Q: The site on the cell division protein SepF spans a helix, strands and loops, with isoleucines set among lysines, arginines and other polar residues. How can a nanobody suit a surface that is both oily and charged?

The target sequence is: MNAKMVFKGLSKALGLSRDMDVNEFMSAAEAEDVDAMHDAADFYVKPISLQTEADVKIVEEELANKNIVLLNITPIARNPQKLKDAINALRQNVIKINGDIARISDNTILLTPSKVKIVKKKR

The starting nanobody is: QLQLVESGGGLVQAGGSMRLSCAASGFTETDIFGWHRQAPGKQRELVAKIFEDATYYDDSVKGRFTISRDNTKNTVYLQMNSLKVEDTAVYYCAAGDWSGNVLHRYWGQGTQVTVSS

A model of the two together, with the target as the first chain:
Amino acid sequence: MNAKMVFKGLSKALGLSRDMDVNEFMSAAEAEDVDAMHDAADFYVKPISLQTEADVKIVEEELANKNIVLLNITPIARNPQKLKDAINALRQNVIKINGDIARISDNTILLTPSKVKIVKKKR
Amino acid sequence: QLQLVESGGGLVQAGGSMRLSCAASGFTETDIFGWHRQAPGKQRELVAKIFEDATYYDDSVKGRFTISRDNTKNTVYLQMNSLKVEDTAVYYCAAGDWSGNVLHRYWGQGTQVTVSS
């Protein structure tokens, strides 16, 4: 099962006019200034690249502000131990806020705040 | 073989305390554990969950219940204090890990907790 089902539901929730795979969305959203003018939304989807473990705090702040994060892990994946440590820290934070977390592709993790759940296949 | 076995349930007076145990054979420190409960005629609801030292509690039990894990005994606990009649339910231990968009979740058979006034 790939990430298109999860992202499809998210696209609808965000009012996007068509379905978009996670890689296409991450590429467009990582361009700075793409969505700078939207200041009245109830919540935002924030693309973030995880360069170092310190960027975990940036992700945690976005979740505390009730935003959804699409996390690109490619930069840190070169060091598997640092990636593992970062993911464990994010799991701890998600537990505390009753949010959700899922790896939706080889290079992307979706994180959600409270009251937003990621639909996952059982078994 | 992954297995969850609850124990410690029974009858208790309102205001009392009880500790539930869940023996978690075959699970690792990377697993997320939780307790759920189901009262008669209601849907199963999350009570508490734990990953490492991070915890979450439903508002109805916050301040009264404490979830913990003893990694040396592979056991997850739910300490329930100041019990109320509305805490009466079957309590289920649950464990899971996430692999992509797939949830691998396991449940115990449940243990009855009855709180009398």

A: Each trial changes the parent sequence, meaning the best design so far, and is compared with it. All structures and shifts in binding are computed, and none is confirmed by experiment. Numbering runs sequentially along each chain, not by an antibody scheme.

Q: What does I32L+F51I do?

A: It is expected to hurt. Binder Ile32 and Phe51 both rest on target Ile95, and the ring also covers Arg91 and Gln92. The variant cannot be placed reliably, so its contacts offer no explanation.

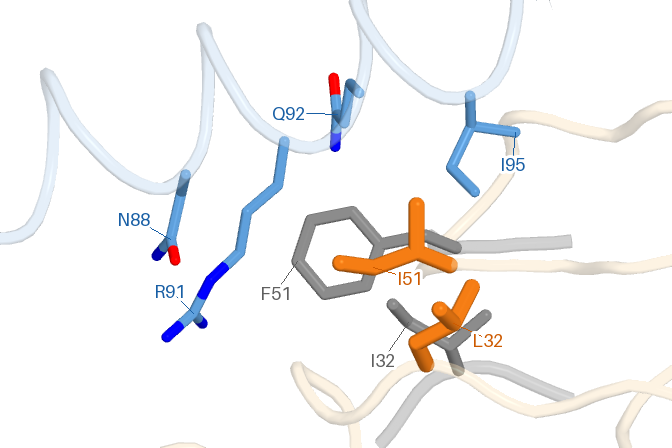
I32L+F51I is shown with old side chains gray, new ones orange, and target Asn88, Arg91, Gln92 and Ile95 blue. The close-ups each come from a single predicted structure, whose polar contacts are dashed; the description keeps to bonds found in a majority of the models.

Q: And N101P, in CDR3?

A: The modelled interaction gets stronger, and the change is kept. Binder Asn101 has a backbone hydrogen bond to target Lys121, whereas proline, which lacks an amide hydrogen, only grazes Ile104. The gain may come from a shifted pose, in which binder Trp98 reaches target Ile87 and Ile109, and binder Lys49 bonds to the target's Gly99 backbone.

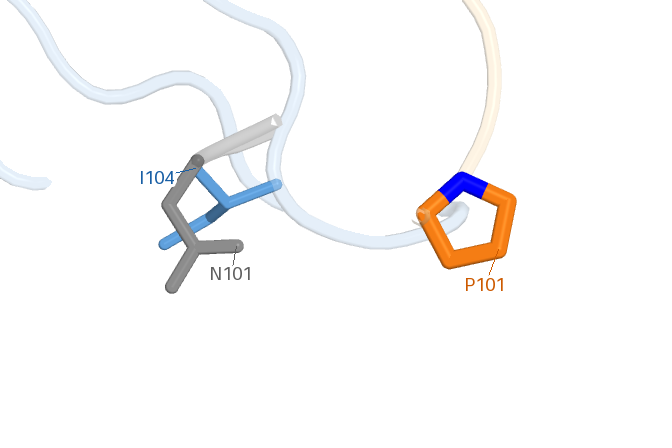
N101P appears beside target Ile104, with the old binder laid onto the new pose.

Q: How does F51Y+H104Q fare?

A: It is predicted to be neutral, so the parent sequence stands. Tyrosine keeps the ring's packing and adds hydrogen bonds to target Asn88 and Arg91. Losses may offset this: glutamine scarcely reaches target Arg123, where histidine packs, and bonds to target Gly99 and Gln92 disappear elsewhere.

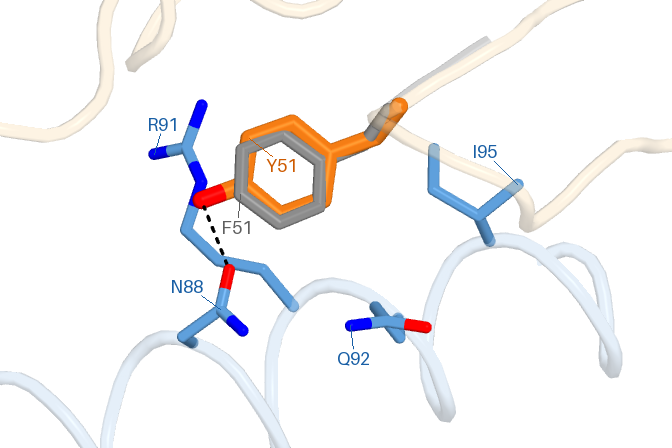
F51Y is drawn with target Asn88, Arg91, Gln92 and Ile95.

Q: What about G96D?

A: The calculation shows little difference, and the change is not kept. Glycine has no steady partner, while aspartate forms a salt bridge with target Lys120. Repulsion from nearby target Asp100 may cancel the benefit.

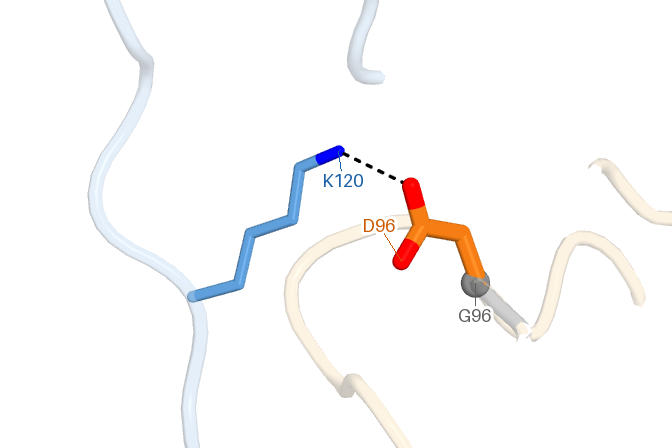
G96D is shown beside target Lys120.

Q: What comes of A54H+L103Y?

A: The calculation strongly disfavors it. Binder Ala54 lies against the target helix, and binder Leu103 against target Ala102 and Lys120. Either larger ring might crowd its site, but there is no dependable pose to show it.

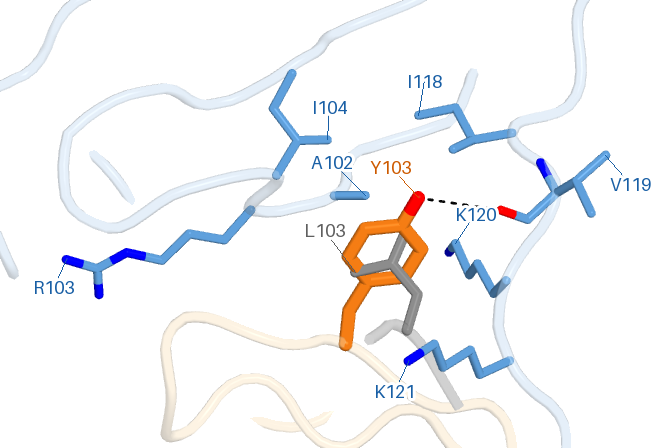
L103Y appears with target residues including Ala102, Lys120 and Lys121.

Q: And L103I+R105Q?

A: The predicted effect is neutral, and neither is kept. Isoleucine reproduces leucine's contacts. Glutamine removes a positive charge near target Lys120 and retains the backbone bonds to Lys121 and Arg123, which need no particular side chain.

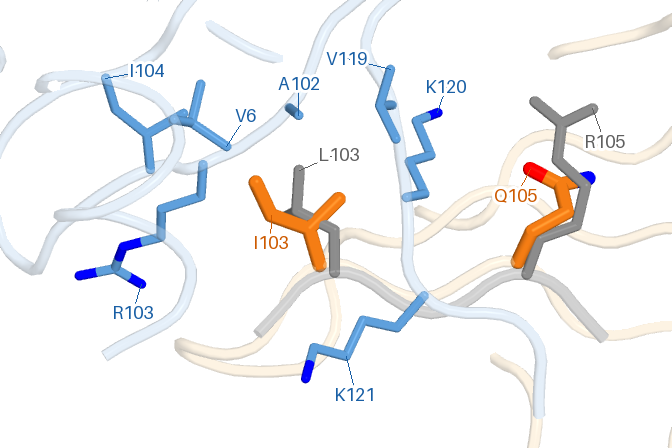
L103I+R105Q is drawn near target Ala102, Arg103, Lys120 and Lys121.

Q: What does K49V do in CDR2?

A: The modelled interaction gets much weaker. Binder Lys49 lies along target Ile95 and Asn98 and hydrogen-bonds to Asn98 and the Gly99 backbone. Short, nonpolar valine cannot supply those bonds, a plausible cause, though the variant's pose is uncertain.

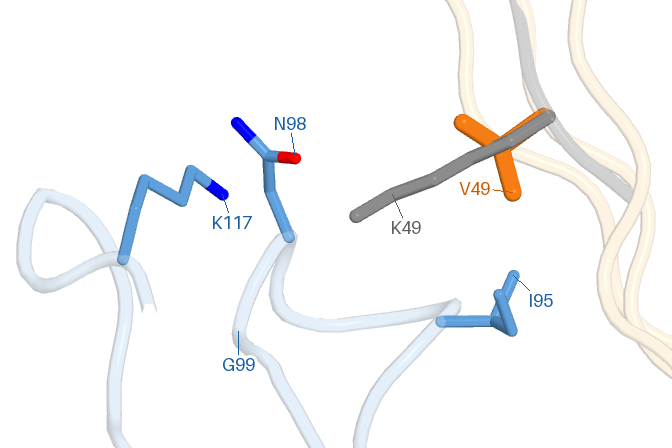
K49V is laid onto the earlier pose, beside target Ile95, Asn98, Gly99 and Lys117.

Q: How about G96D+L103T?

A: It is far superior by the score, and both changes enter the parent sequence. Binder Asp96 again pairs with target Lys120. Threonine keeps leucine's contact with target Ala102 but trades the backbone bond to Lys121 for bonds to the target's Arg103 backbone, through both its main chain and its hydroxyl. Binder Pro101 also gains contacts with target Ser105 and Asp106. Since G96D alone is neutral, threonine's pairing with this strand probably matters, perhaps in concert with the aspartate.

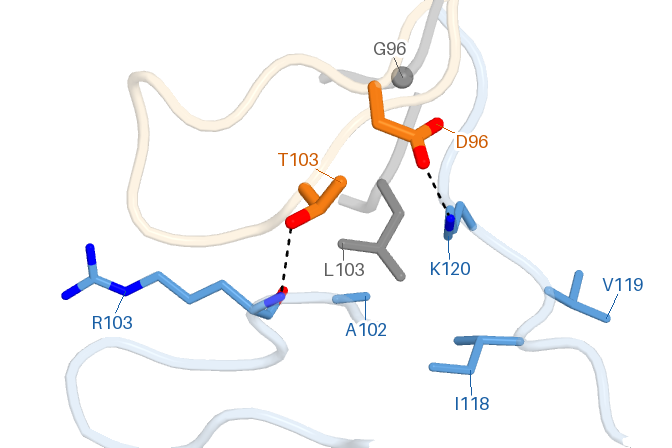
G96D+L103T is shown near target Ala102, Arg103 and Lys120.

Q: What happens with E29Y+W98K?

A: It is expected to hurt badly. Binder position 29 has no steady contact either way. Binder Trp98 spreads across target Arg91, Ile101, Ala102, Arg103 and Ile109, whereas lysine touches only the like-charged Arg91. Losing the ring is the likelier cause, though it is not isolated.

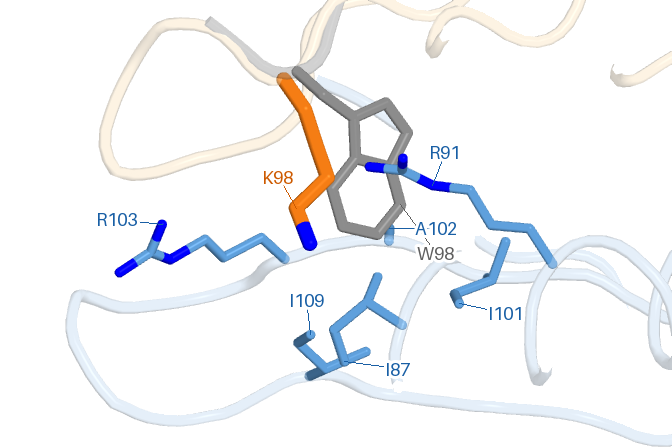
W98K appears among target Ile87, Arg91, Ile101, Ala102, Arg103 and Ile109.

Q: And D96T+R105K?

A: This pair is predicted to be deleterious. Threonine still touches target Lys120 but gives up the salt bridge, which may explain the decline. Lysine keeps arginine's backbone bond to target Lys121 and adds one to Arg123.

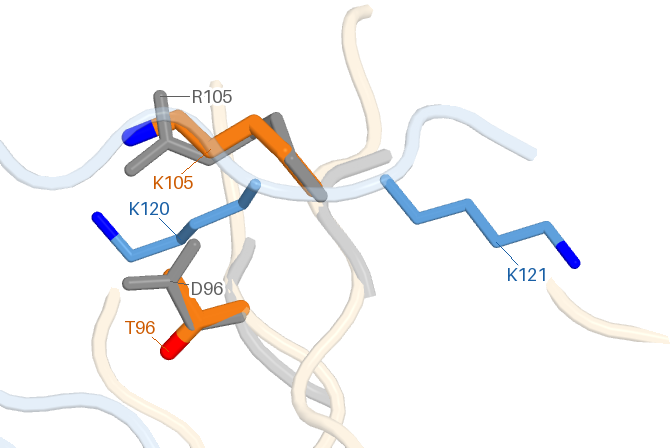
D96T+R105K is drawn with target Lys120 and Lys121.

Q: How does F51S+D53L compare?

A: It is far inferior by the score. Serine replaces the ring's broad helix packing with a hydrogen bond to target Gln92, and binder Lys49 loses its hold on target Ile95 and Asn98. Leucine swaps aspartate's side-chain bond to Gln92 for packing and a backbone bond. Either change could contribute.

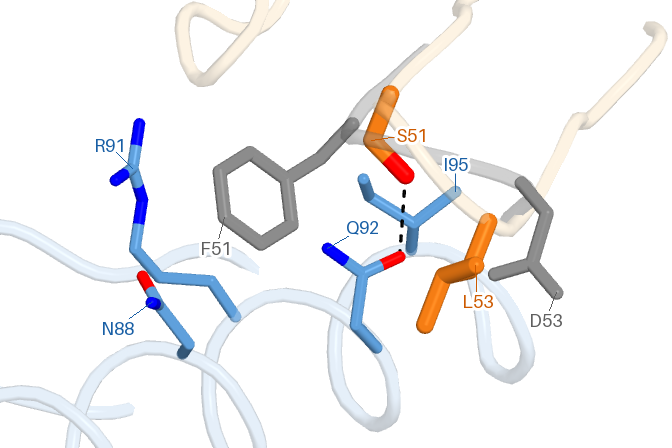
F51S+D53L is shown with target Asn88, Arg91, Gln92 and Ile95.

Q: What about D53I+D96Y?

A: Predicted binding weakens sharply. Isoleucine loses aspartate's hydrogen bond to target Gln92, and tyrosine touches target Lys120 without the salt bridge. Bulk seems a poor substitute for these polar pairings.

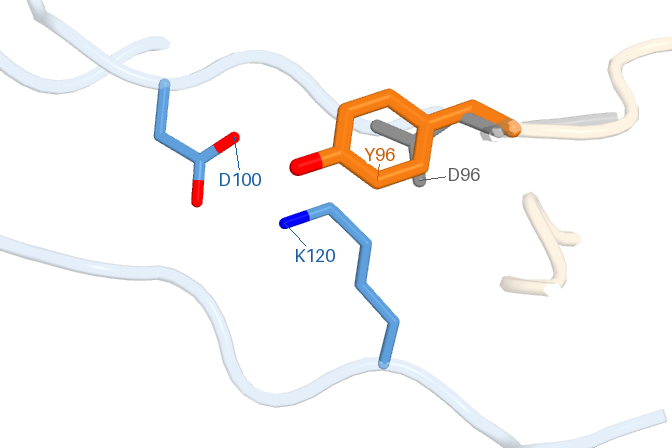
D96Y appears beside target Asp100 and Lys120.

Q: What does H104Q do alone?

A: The modelled interaction is about the same, so histidine stays. Histidine touches target Lys121 and Arg123, and glutamine only Arg123, suggesting that the extra contact matters little.

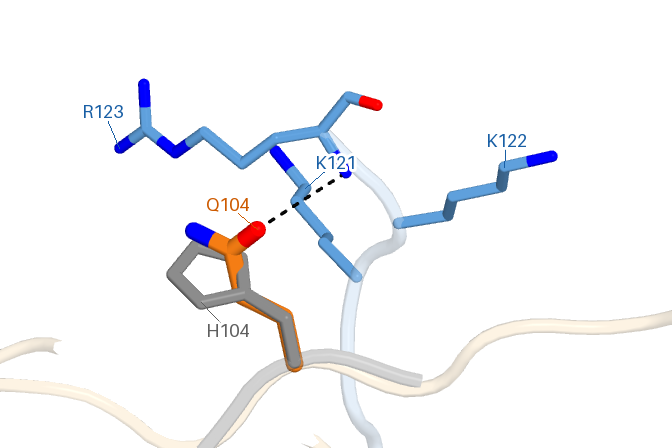
H104Q is drawn with target Lys121, Lys122 and Arg123.

Q: And I32W, in CDR1?

A: The calculation disfavors it. Binder Ile32 now meets target Arg91 and Ile95, but tryptophan keeps only Ile95, and binder Lys49 stops packing against target Asn98. The large ring may disturb the local fit.

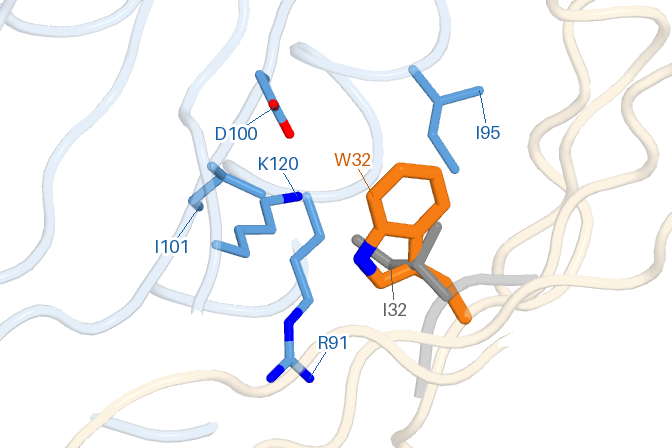
I32W is shown with target residues including Arg91 and Ile95.

Q: How does T30D+Y56F fare?

A: It is predicted to be beneficial, and both changes are kept. Binder Thr30 only brushes target Arg91, whereas aspartate forms salt bridges with Lys84 and Arg91. Phenylalanine preserves tyrosine's packing against target Ile95 and Asn98 without the hydrogen bond to Asn98. Charge pairing is the likelier source of the gain, but neither change appears alone.

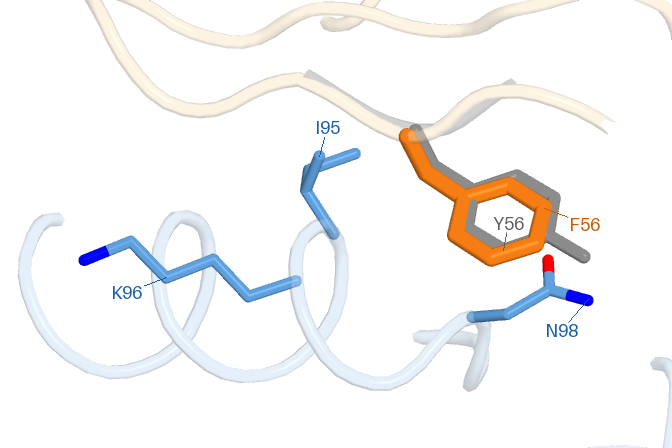
Y56F appears beside target Ile95, Lys96 and Asn98.

Q: What comes of A54Y?

A: It is expected to hurt. Tyrosine touches target Gln92, Ile95 and Lys96, just as alanine does. However, binder Asp30, Asp53 and Phe56 lose contacts with target Arg91, Gln92 and Ile95 respectively, as though the bulk displaces them.

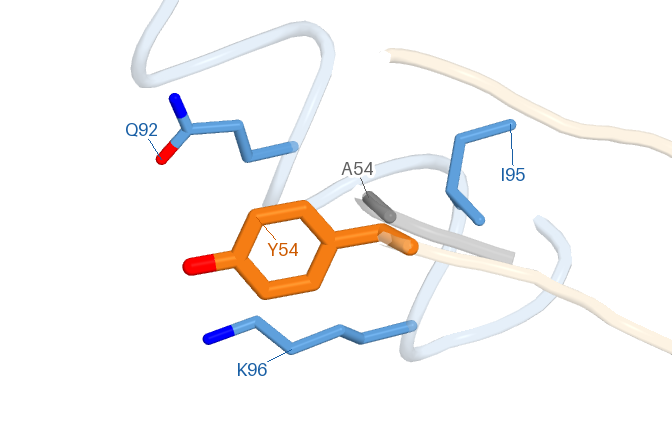
A54Y is drawn with target Gln92, Ile95 and Lys96.

Q: Which design is best overall?

A: The one carrying T30D+Y56F+G96D+N101P+L103T, which is far superior to the start by the score and has a confidently predicted interface.

Its sequence is: QLQLVESGGGLVQAGGSMRLSCAASGFTEDDIFGWHRQAPGKQRELVAKIFEDATFYDDSVKGRFTISRDNTKNTVYLQMNSLKVEDTAVYYCAADDWSGPVTHRYWGQGTQVTVSS

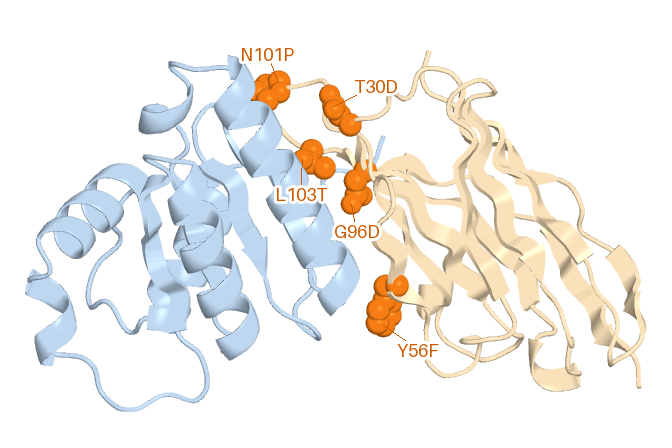
The final complex has the target pale blue, the binder pale orange, and side chains that differ from the start as orange spheres.

Q: What does this target want from a binder?

A: Along the target helix, the predictions favor binder rings at 51 and 56 around target Ile95, with the long, hydrogen-bonding Lys49 of the binder reaching target Asn98 and Gly99. They also favor designs with aspartates at binder positions 30, 53 and 96, facing target Lys84 and Arg91, Gln92, and Lys120 respectively, although the last brings no gain alone. Against the target's strands, they favor a CDR3 with broad Trp98, rigid Pro101 and a Thr103 that bonds to the backbone. Binder positions 104 and 105 appear more tolerant.

The predictions argue against large rings at binder positions 32 and 54 and against valine at 49. On the less direct evidence of paired changes, they also disfavor removing the rings at 51 and 98 or the aspartates at 53 and 96.